# Editing a nanobody against the IsdA NEAT domain

The target is the NEAT domain of iron-regulated surface determinant protein A (IsdA) from Staphylococcus aureus: SQATSQPINFQVQKDGSSEKSHMDDYMQHPGKVIKQNNKYYFQTVLNNASFWKEYKFYNANNQELATTVVNDNKKADTRTINVAVEPGYKSLTTKVHIVVPQINYNHRYTTHLEFEKAIPTLA

The starting binder is a 122-residue nanobody: EVQLVESGGGLVQPGGSLTLSCAASGFTFSNSIMAWYRQAPGKKRELVAGILDNGATNYMDSVKGRFTISRDNAKNSVYLQMNSLRAEDTAVYYCARLGNVLGYSNEEPLSWGQGTLVTVSS

Modelled complex:
């Protein structure tokens, strides 16, 4: 029941390149790696949470990773989520749907989230 | 106090170009969503282009490929580059501020500039 954690640096990049995606600005840095009950999570905070209609994360084998909402702060418009991960993951594919009706913005993105270092094994 | 001050309007021939600028003050510009609207004589004010706080953009269909909205957070400014201008682009152009927290509602902009006239004459 006790959790261990450490920060993890990452960058969200455009699909098929190392160029930073605008989606990187919608996530707080650094993230956090959490180990609890022998399970690992990448914890991240989404900014402008009300814009995010859908967000899905995938490992390198294109398997969808479970996500859970840890905290939803309506006043700050942020959402903290846990993404189930494994030690050794170096990148995730992210698929998101961003909607801002007041400017008729409605776009789906595929991006990849690159960890600075692979998800570590924690004690 | 919040101020949005447009400039760069004028008379231009069809096919020409203009750059509109909007200088902003009195609020936290870097976390604001900004837009350009226009109003032609006898018509309702319409959204032309919008830009999110992170720089992502959207355009009305009739201006896609011809107009570019951009922002410079260091200068608290929003720009509209208008290329390949047509007579139907003639309008008063307004800079508008939207909030940094938006839902699915069609809320009105929080602030408007005074407008700058663009006339495209044949």
């Amino acid at each position: 029941s006790q959790a261990t954690s450490q920060p993890i640096n990452f960058q969200v990049q455009k699909d098929g390149s190392s160029e930073k995606s605008h989606m990187d600005d919608y996530m707080q840095h650094p993230g956090k790696v959490i180990k609890q009950n022998n399970k690992y999570y990448f914890q991240t905070v989404l900014n402008n949470a009300s814009f995010w209609k859908e967000y899905k994360f995938y490992n390198a084998n294109n398997q969808e990773l479970a996500t859970t909402v840890v905290n939803d702060n309506k006043k700050a418009d942020t959402r903290t989520i846990n993404v189930a991960v494994e030690p050794g993951y170096k990148s995730l594919t992210t698929k998101v749907h961003i909607v801002v009706p007041q400017i008729n913005y409605n776009h789906r993105y595929t991006t990849h989230l690159e960890f600075e270092k692979a998800i570590p094994t924690l004690a | 106090e919040v101020q949005l001050v447009e400039s760069g309007g004028g008379l231009v021939q069809p096919g020409g170009s203009l750059t509109l600028s909007c200088a902003a003050s009195g609020f936290t510009f870097s976390n604001s969503i900004m837009a350009w609207y226009r109003q032609a004589p006898g018509k309702k004010r319409e959204l032309v282009a919008g830009i999110l706080d992170n720089g992502a953009t959207n355009y009305m269909d009739s201006v896609k490929g011809r107009f570019t909205i951009s922002r410079d957070n260091a200068k608290n400014s929003v720009y509209l580059q208008m290329n390949s201008l047509r007579a139907e682009d003639t309008a008063v152009y307004y800079c508008a501020r939207l909030g940094n927290v938006l839902g699915y509602s069609n809320e009105e902009p929080l602030s408007w500039g005074q407008g700058t006239l663009v006339t495209v004459s044949s």

Numbering runs sequentially along each chain, without an antibody scheme. The target's site combines aromatic and aliphatic residues (Tyr26, Phe51, Val100, Ile103, Tyr105) with polar ones such as Asp25, Asn48, Ser50, Asp77 and Gln102. The nanobody meets it mainly through its CDR2 and CDR3 loops.

All structures and binding outcomes here are computed, not measured. Each step edits the best design so far, the incumbent, and is judged against it.

## Step 1: G50H+L102Y

Is G50H+L102Y deleterious to binding? Yes, predicted binding worsens. Binder Gly50 in CDR2 grazes target Ile103, while binder Leu102 in CDR3 packs against target Phe51, Val100 and Gln102. With both enlarged, the nanobody cannot be placed reliably. Crowding is plausible, but neither edit can be singled out.

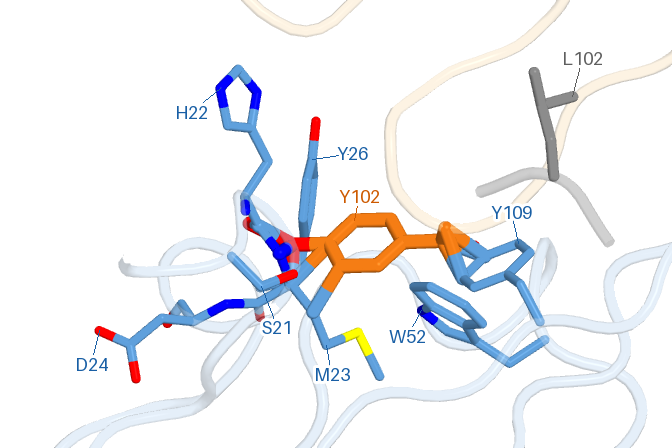
L102Y near target His22, Tyr26 and Trp52, with the old binder laid onto the new pose, the old side chain gray, the new one orange and target residues blue. In every panel, a dashed line is a polar contact in that particular model; a bond that most other predictions lack is treated as absent in the text.

## Step 2: D53F

Does D53F damage binding? It doesn't; predicted binding improves, and the edit is kept. In CDR2, Asp53 hydrogen-bonds to target Tyr26, whereas phenylalanine lies against target Asp25, Tyr26 and Asn48. The ring probably covers this patch better, and it removes a negative charge near the target's aspartate.

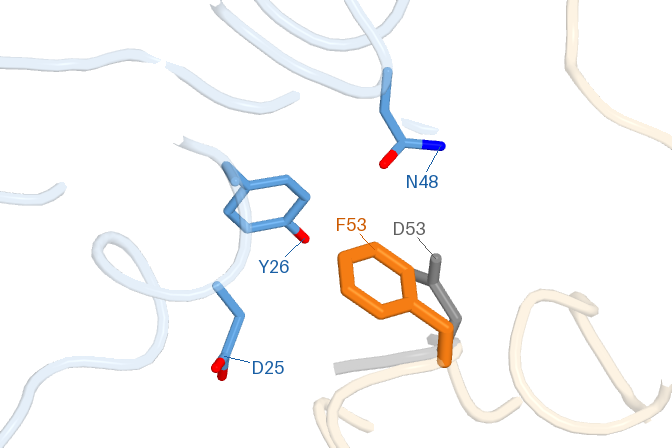
D53F beside target Asp25, Tyr26 and Asn48.

## Step 3: L110Y

Would L110Y be expected to raise or lower binding? Lower it, so it is dropped. Neither side chain at this CDR3 position touches the target steadily. Contacts shift elsewhere, with binder Asn58 no longer packing against target Tyr105, but they offer no clear explanation.

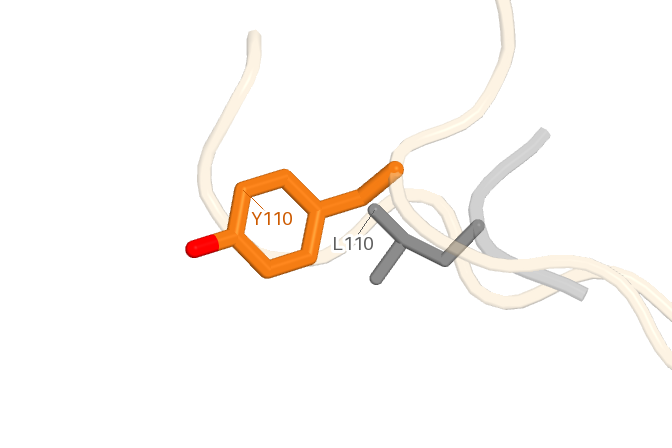
L110Y, with no target residue close enough to draw.

## Step 4: F53K+V101I

True or false: would F53K+V101I boost affinity? Probably false; predicted affinity seems to fall, and the incumbent stays. Binder Lys53 trades the ring's packing for a hydrogen bond to target Asn48. In CDR3, Val101 rests on target Phe51, while isoleucine meets target Asp77 instead. Losing the ring may be the cost, though the pair cannot establish that.

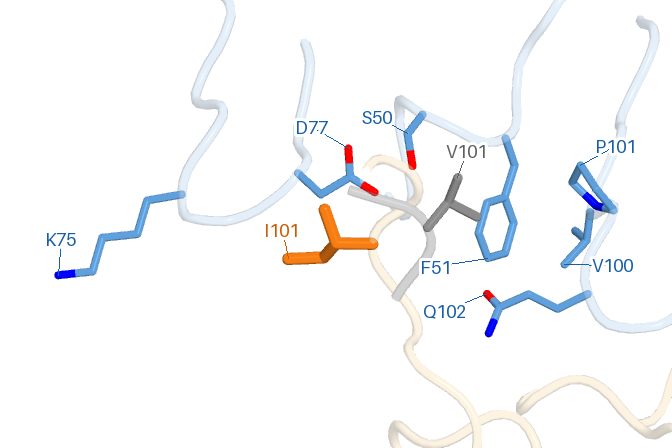
V101I near target Phe51, Asp77 and Gln102.

## Step 5: N58E

Is the binder improved by N58E? It appears not; predicted binding holds level, and the asparagine stays. In CDR2, Asn58 hydrogen-bonds to the backbone of target Ile103 and Asn104 and leans on target Tyr105. Glutamate packs against target Ile103 and Tyr105 and bonds to target His107, apparently an even trade.

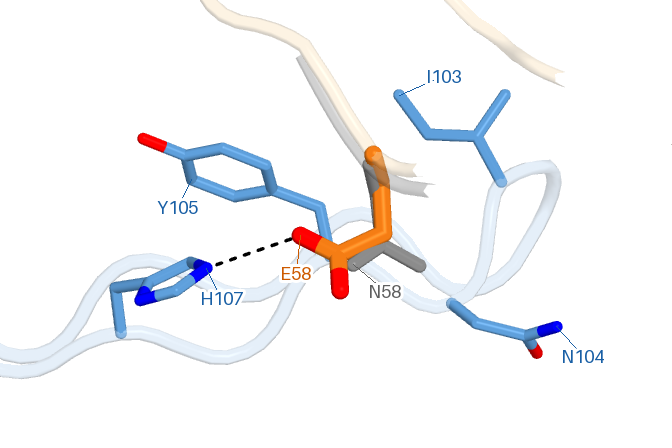
N58E beside target Ile103, Asn104, Tyr105 and His107.

## Step 6: G99D+G103Y

Does G99D+G103Y give better affinity than the incumbent has? Yes, far better predicted affinity, and both CDR3 edits are carried forward. Binder position 99 keeps its backbone hydrogen bond to target Gln102. Binder Gly103 has no lasting contact, but tyrosine reaches target Ser50 and Lys74 and hydrogen-bonds to target Asp77. The added surface may help, and replacing flexible glycines may steady the loop. This step cannot divide the credit.

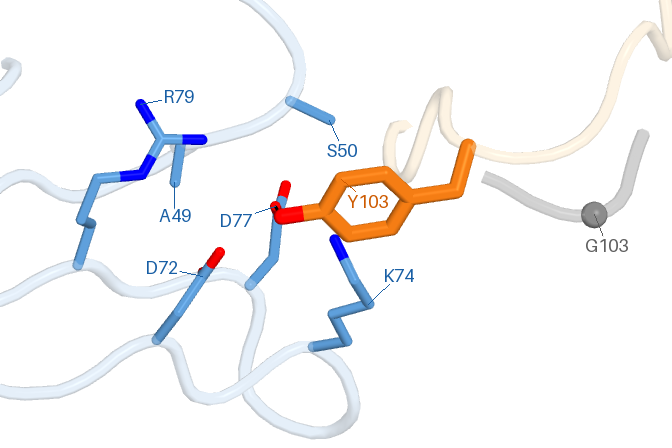
G103Y near target Ser50, Lys74 and Asp77, with the old binder laid onto the new pose.

## Step 7: G50Y+N106H

Is G50Y+N106H harmful to binding? Yes, the prediction is far worse, and no dependable pose emerges. Beforehand, binder Gly50 just brushes target Ile103, and Asn106 in CDR3 has no steady partner. As in step 1, a ring replaces this glycine, which suggests limited room without isolating the cause.

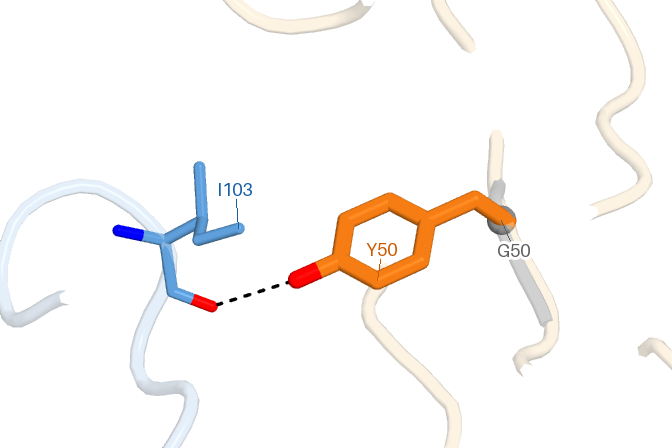
G50Y beside target Ile103, with the old binder laid onto the new pose.

## Step 8: T57M

Does T57M damage binding? It doesn't; predicted binding is stable, and the incumbent stays. Threonine and methionine at this CDR2 position both only skim target Tyr105, so the longer side chain seems to find nothing more to grip.

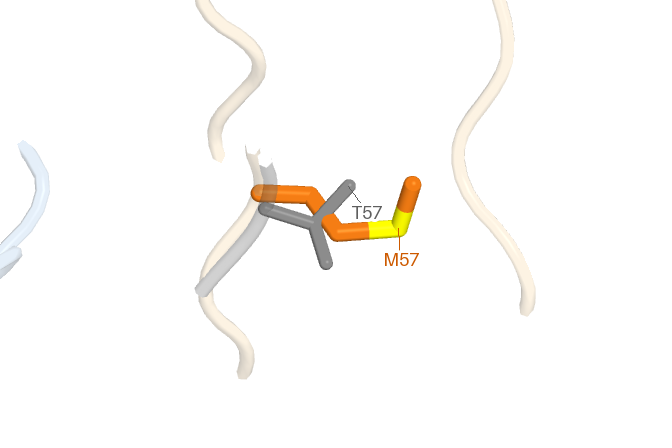
T57M, with no target residue near enough to show.

## Step 9: A56I

Should A56I raise or lower predicted binding? Neither, so it is not kept. Alanine and isoleucine at this CDR2 position both sit against target His22 and Tyr105. Nearby changes may cancel: binder Asn54 gains hydrogen bonds to target Asp25 and Tyr26, while binder Leu52 picks up target Phe51 but loses target Tyr105.

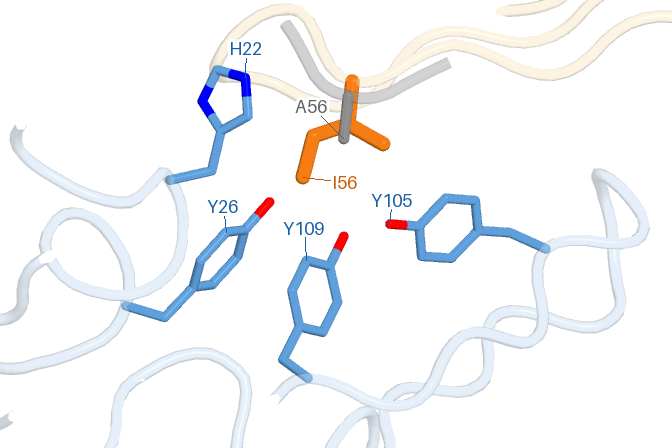
A56I among target His22, Tyr26, Tyr105 and Tyr109.

## Step 10: I51W+Y103K

True or false: would I51W+Y103K boost affinity? False; predicted affinity drops sharply. In CDR2, Trp51 hardly reaches target Ile103, just like the isoleucine it replaces. Binder Lys103 loses the tyrosine's contacts with target Ser50, Lys74 and Asp77. Repulsion from target Lys74 could contribute, as could bulky tryptophan distorting CDR2.

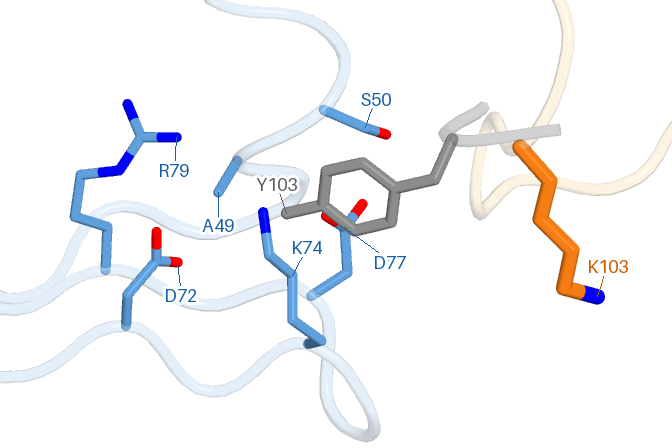
Y103K near target Ser50, Lys74, Asp77 and Arg79.

## Step 11: Y103S

Is the binder improved by Y103S? It appears not; the prediction barely moves, and tyrosine stays. Serine only brushes target Ser50, giving up the packing against target Lys74 and the bond to target Asp77. Those contacts therefore look dispensable, and unlikely to explain the gain in step 6 by themselves.

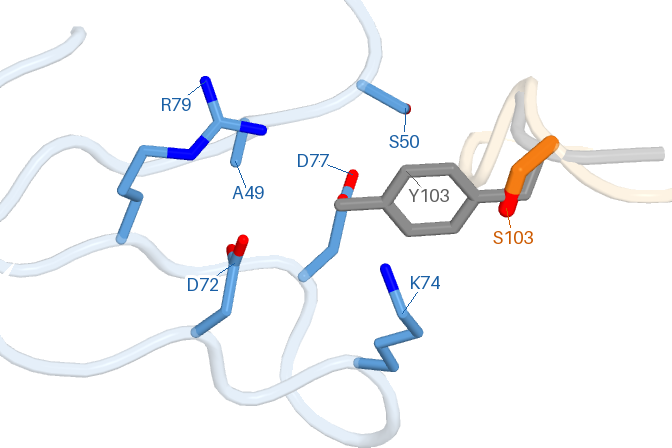
Y103S near target Ser50, Lys74 and Asp77.

## Step 12: F53D+Y103G

Does F53D+Y103G give better affinity than the incumbent has? No, far poorer predicted affinity. Binder Asp53 swaps packing against target Asp25 and Tyr26 for hydrogen bonds to target Tyr26 and Asn48, and binder Gly103 retains only a faint touch on target Ser50. This variant is the starting design plus G99D, so that edit alone cannot sustain the progress.

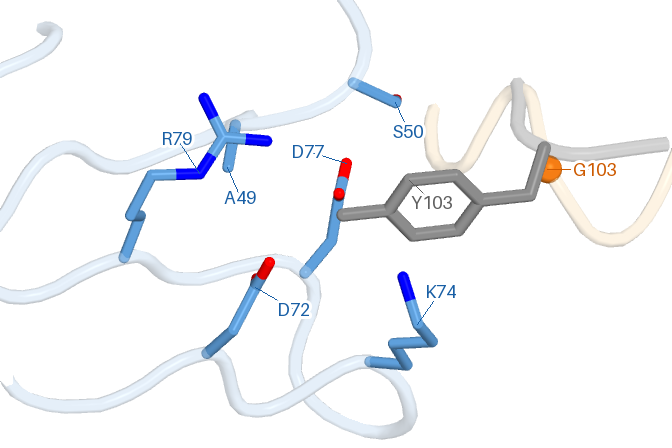
Y103G near target Ser50, Lys74 and Asp77.

## Step 13: F53V

Is F53V deleterious to binding? Yes, predicted binding weakens. Valine is hydrophobic too, but it makes no steady contact where phenylalanine covers target Asp25 and Tyr26. The patch appears to reward the ring's reach and flat face more than greasiness alone.

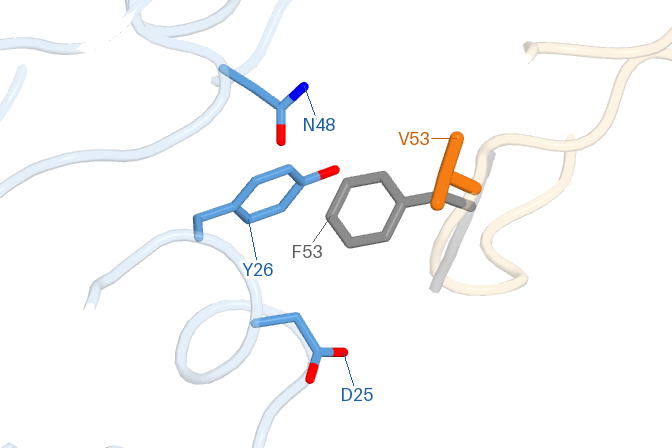
F53V beside target Asp25, Tyr26 and Asn48.

## Step 14: N100Y+Y103K

Does N100Y+Y103K damage binding? It does; predicted binding suffers badly. In CDR3, Asn100 makes only glancing contacts, whereas tyrosine bonds to target Asn48 and packs against it and target Asp77. Binder Lys103 again loses hold of the target. Its presence here and in step 10 makes it a suspect, though both steps include another edit.

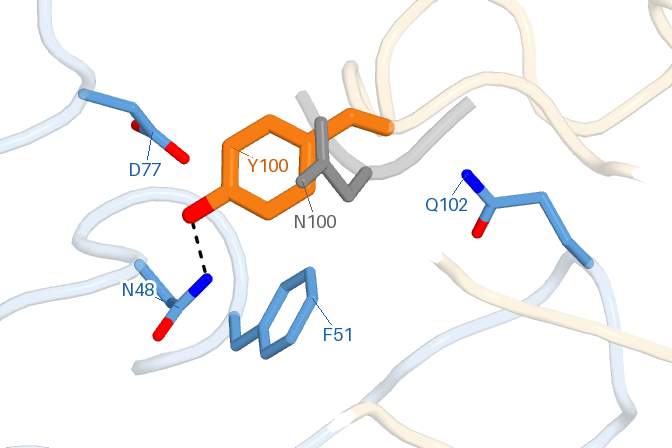
N100Y among target Asn48, Phe51, Asp77 and Gln102.

## Step 15: Y103Q

Would Y103Q be expected to raise or lower binding? Neither, and the incumbent stays. Glutamine replaces the tyrosine's packing and its bond to target Asp77 with a hydrogen bond to the backbone of target Lys74. As with serine, an uncharged polar side chain seems sufficient.

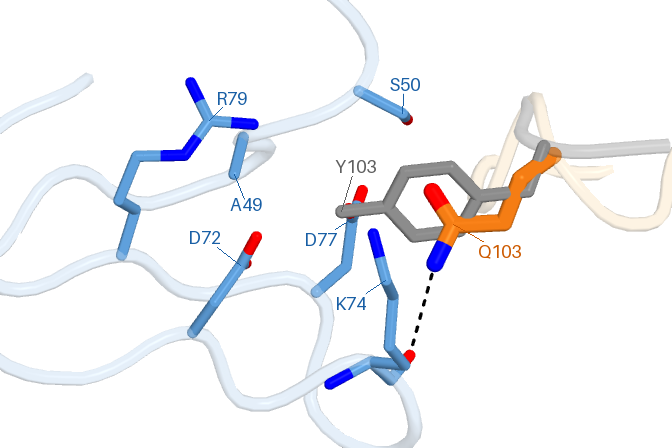
Y103Q near target Ser50, Lys74 and Asp77.

## Step 16: A56L

True or false: would A56L boost affinity? True, predicted affinity rises slightly, and the edit is kept. Like alanine, leucine packs against target His22 and Tyr105. Its neighbours gain the same contacts as with isoleucine in step 9, but this time binder Leu52 also holds on to target Tyr105. Leucine branches farther from the backbone, which may make for an easier fit.

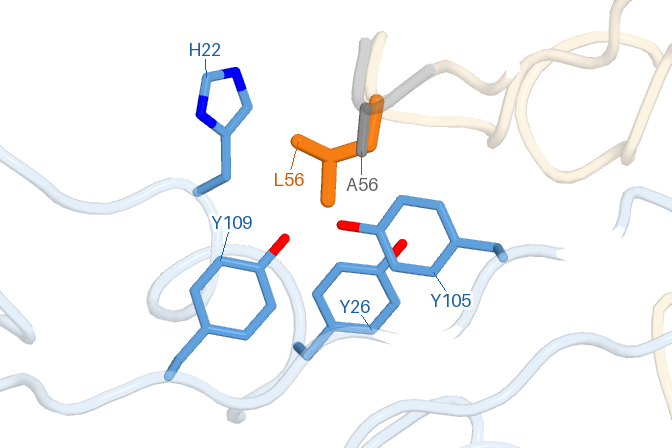
A56L among target His22, Tyr26, Tyr105 and Tyr109.

## Step 17: N58H

Is the binder improved by N58H? It appears not; modelled binding is about the same, so asparagine remains. Histidine preserves the bond to the backbone of target Asn104 and packs against target Ile103 and Asn104. It gives up the bond to target Ile103 and the contact with target Tyr105, seemingly another balanced exchange.

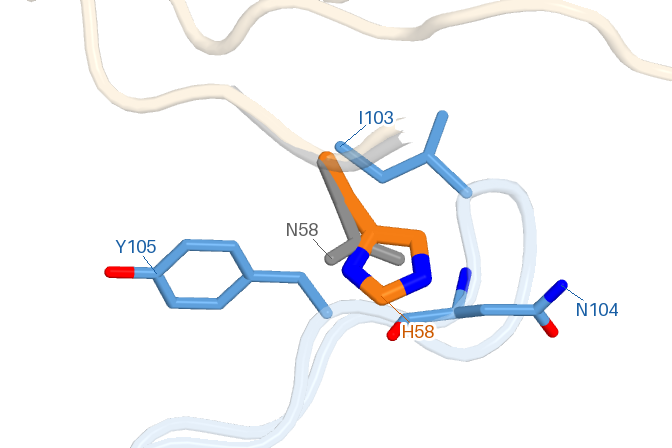
N58H beside target Ile103, Asn104 and Tyr105.

## Step 18: F53S+Y103S

Does F53S+Y103S give better affinity than the incumbent has? No, poorer predicted affinity. Neither serine holds a steady contact, so the rings' packing against target Asp25 and Tyr26 and around target Lys74 is gone. Since Y103S alone is neutral in the previous incumbent, losing binder Phe53 is the likelier cause.

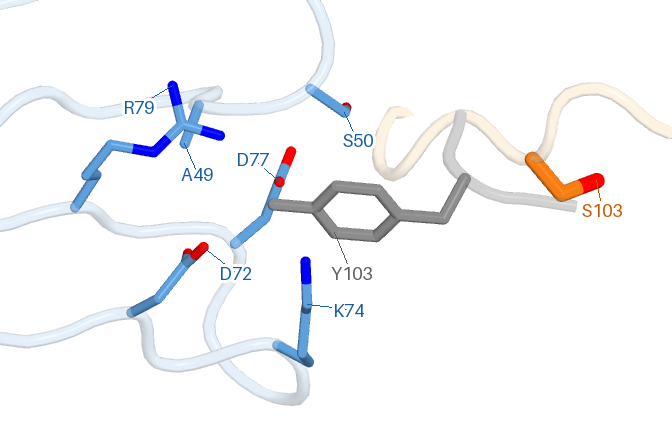
Y103S beside target Ser50, Lys74 and Asp77.

## Step 19: G50Y

Is G50Y deleterious to binding? Yes, severely so in the prediction. Binder Gly50 lightly touches target Ile103, and with tyrosine there the complex has no trustworthy arrangement. This time the edit stands alone, supporting the inference from steps 1 and 7 that a ring does not fit here.

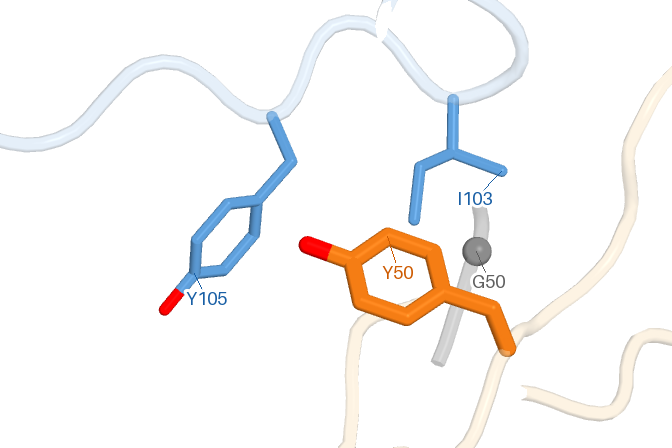
G50Y beside target Ile103 and Tyr105.

## The final design: D53F+A56L+G99D+G103Y

The best design overall carries the edits from steps 2, 6 and 16. It is predicted to bind far better than the starting nanobody, with a confidently modelled interface.

Its sequence is: EVQLVESGGGLVQPGGSLTLSCAASGFTFSNSIMAWYRQAPGKKRELVAGILFNGLTNYMDSVKGRFTISRDNAKNSVYLQMNSLRAEDTAVYYCARLDNVLYYSNEEPLSWGQGTLVTVSS

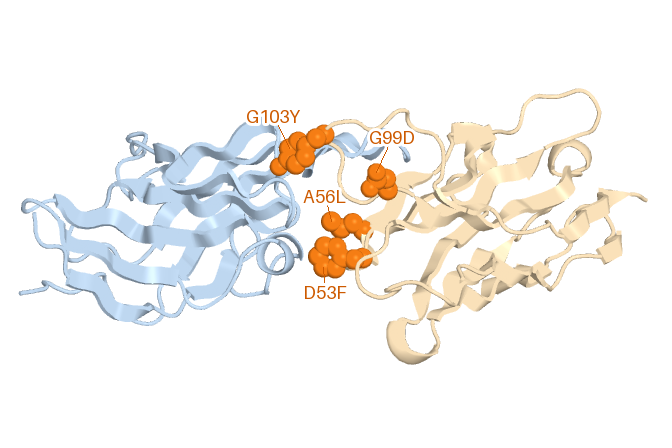
The whole final complex, with the target pale blue, the binder pale orange and the side chains that differ from the start as orange spheres.

## What this target wants from a binder

The predictions favor hydrophobic cover over target Phe51, Val100, Ile103 and Tyr105, supplied by binder Ile33, Leu47, Leu52 and Leu102. Hydrogen bonds surround it, from binder Asn54 and Asn58 and the backbone of binder Asp99 and Leu102. Most of these roles are read from the modelled structure rather than from single edits.

On the binder, the clearest preference is phenylalanine at 53, against target Asp25 and Tyr26. Leucine at 56 adds a little, and 58 accepts asparagine, glutamate or histidine. In CDR3, the predictions favor Asp99 together with an uncharged residue capable of hydrogen bonding at 103, where tyrosine, serine and glutamine do about equally well.

They argue for keeping binder Gly50 and against small or charged replacements at 53 or tyrosine at 110. Lysine at binder position 103 also looks risky, although that evidence comes only from paired edits.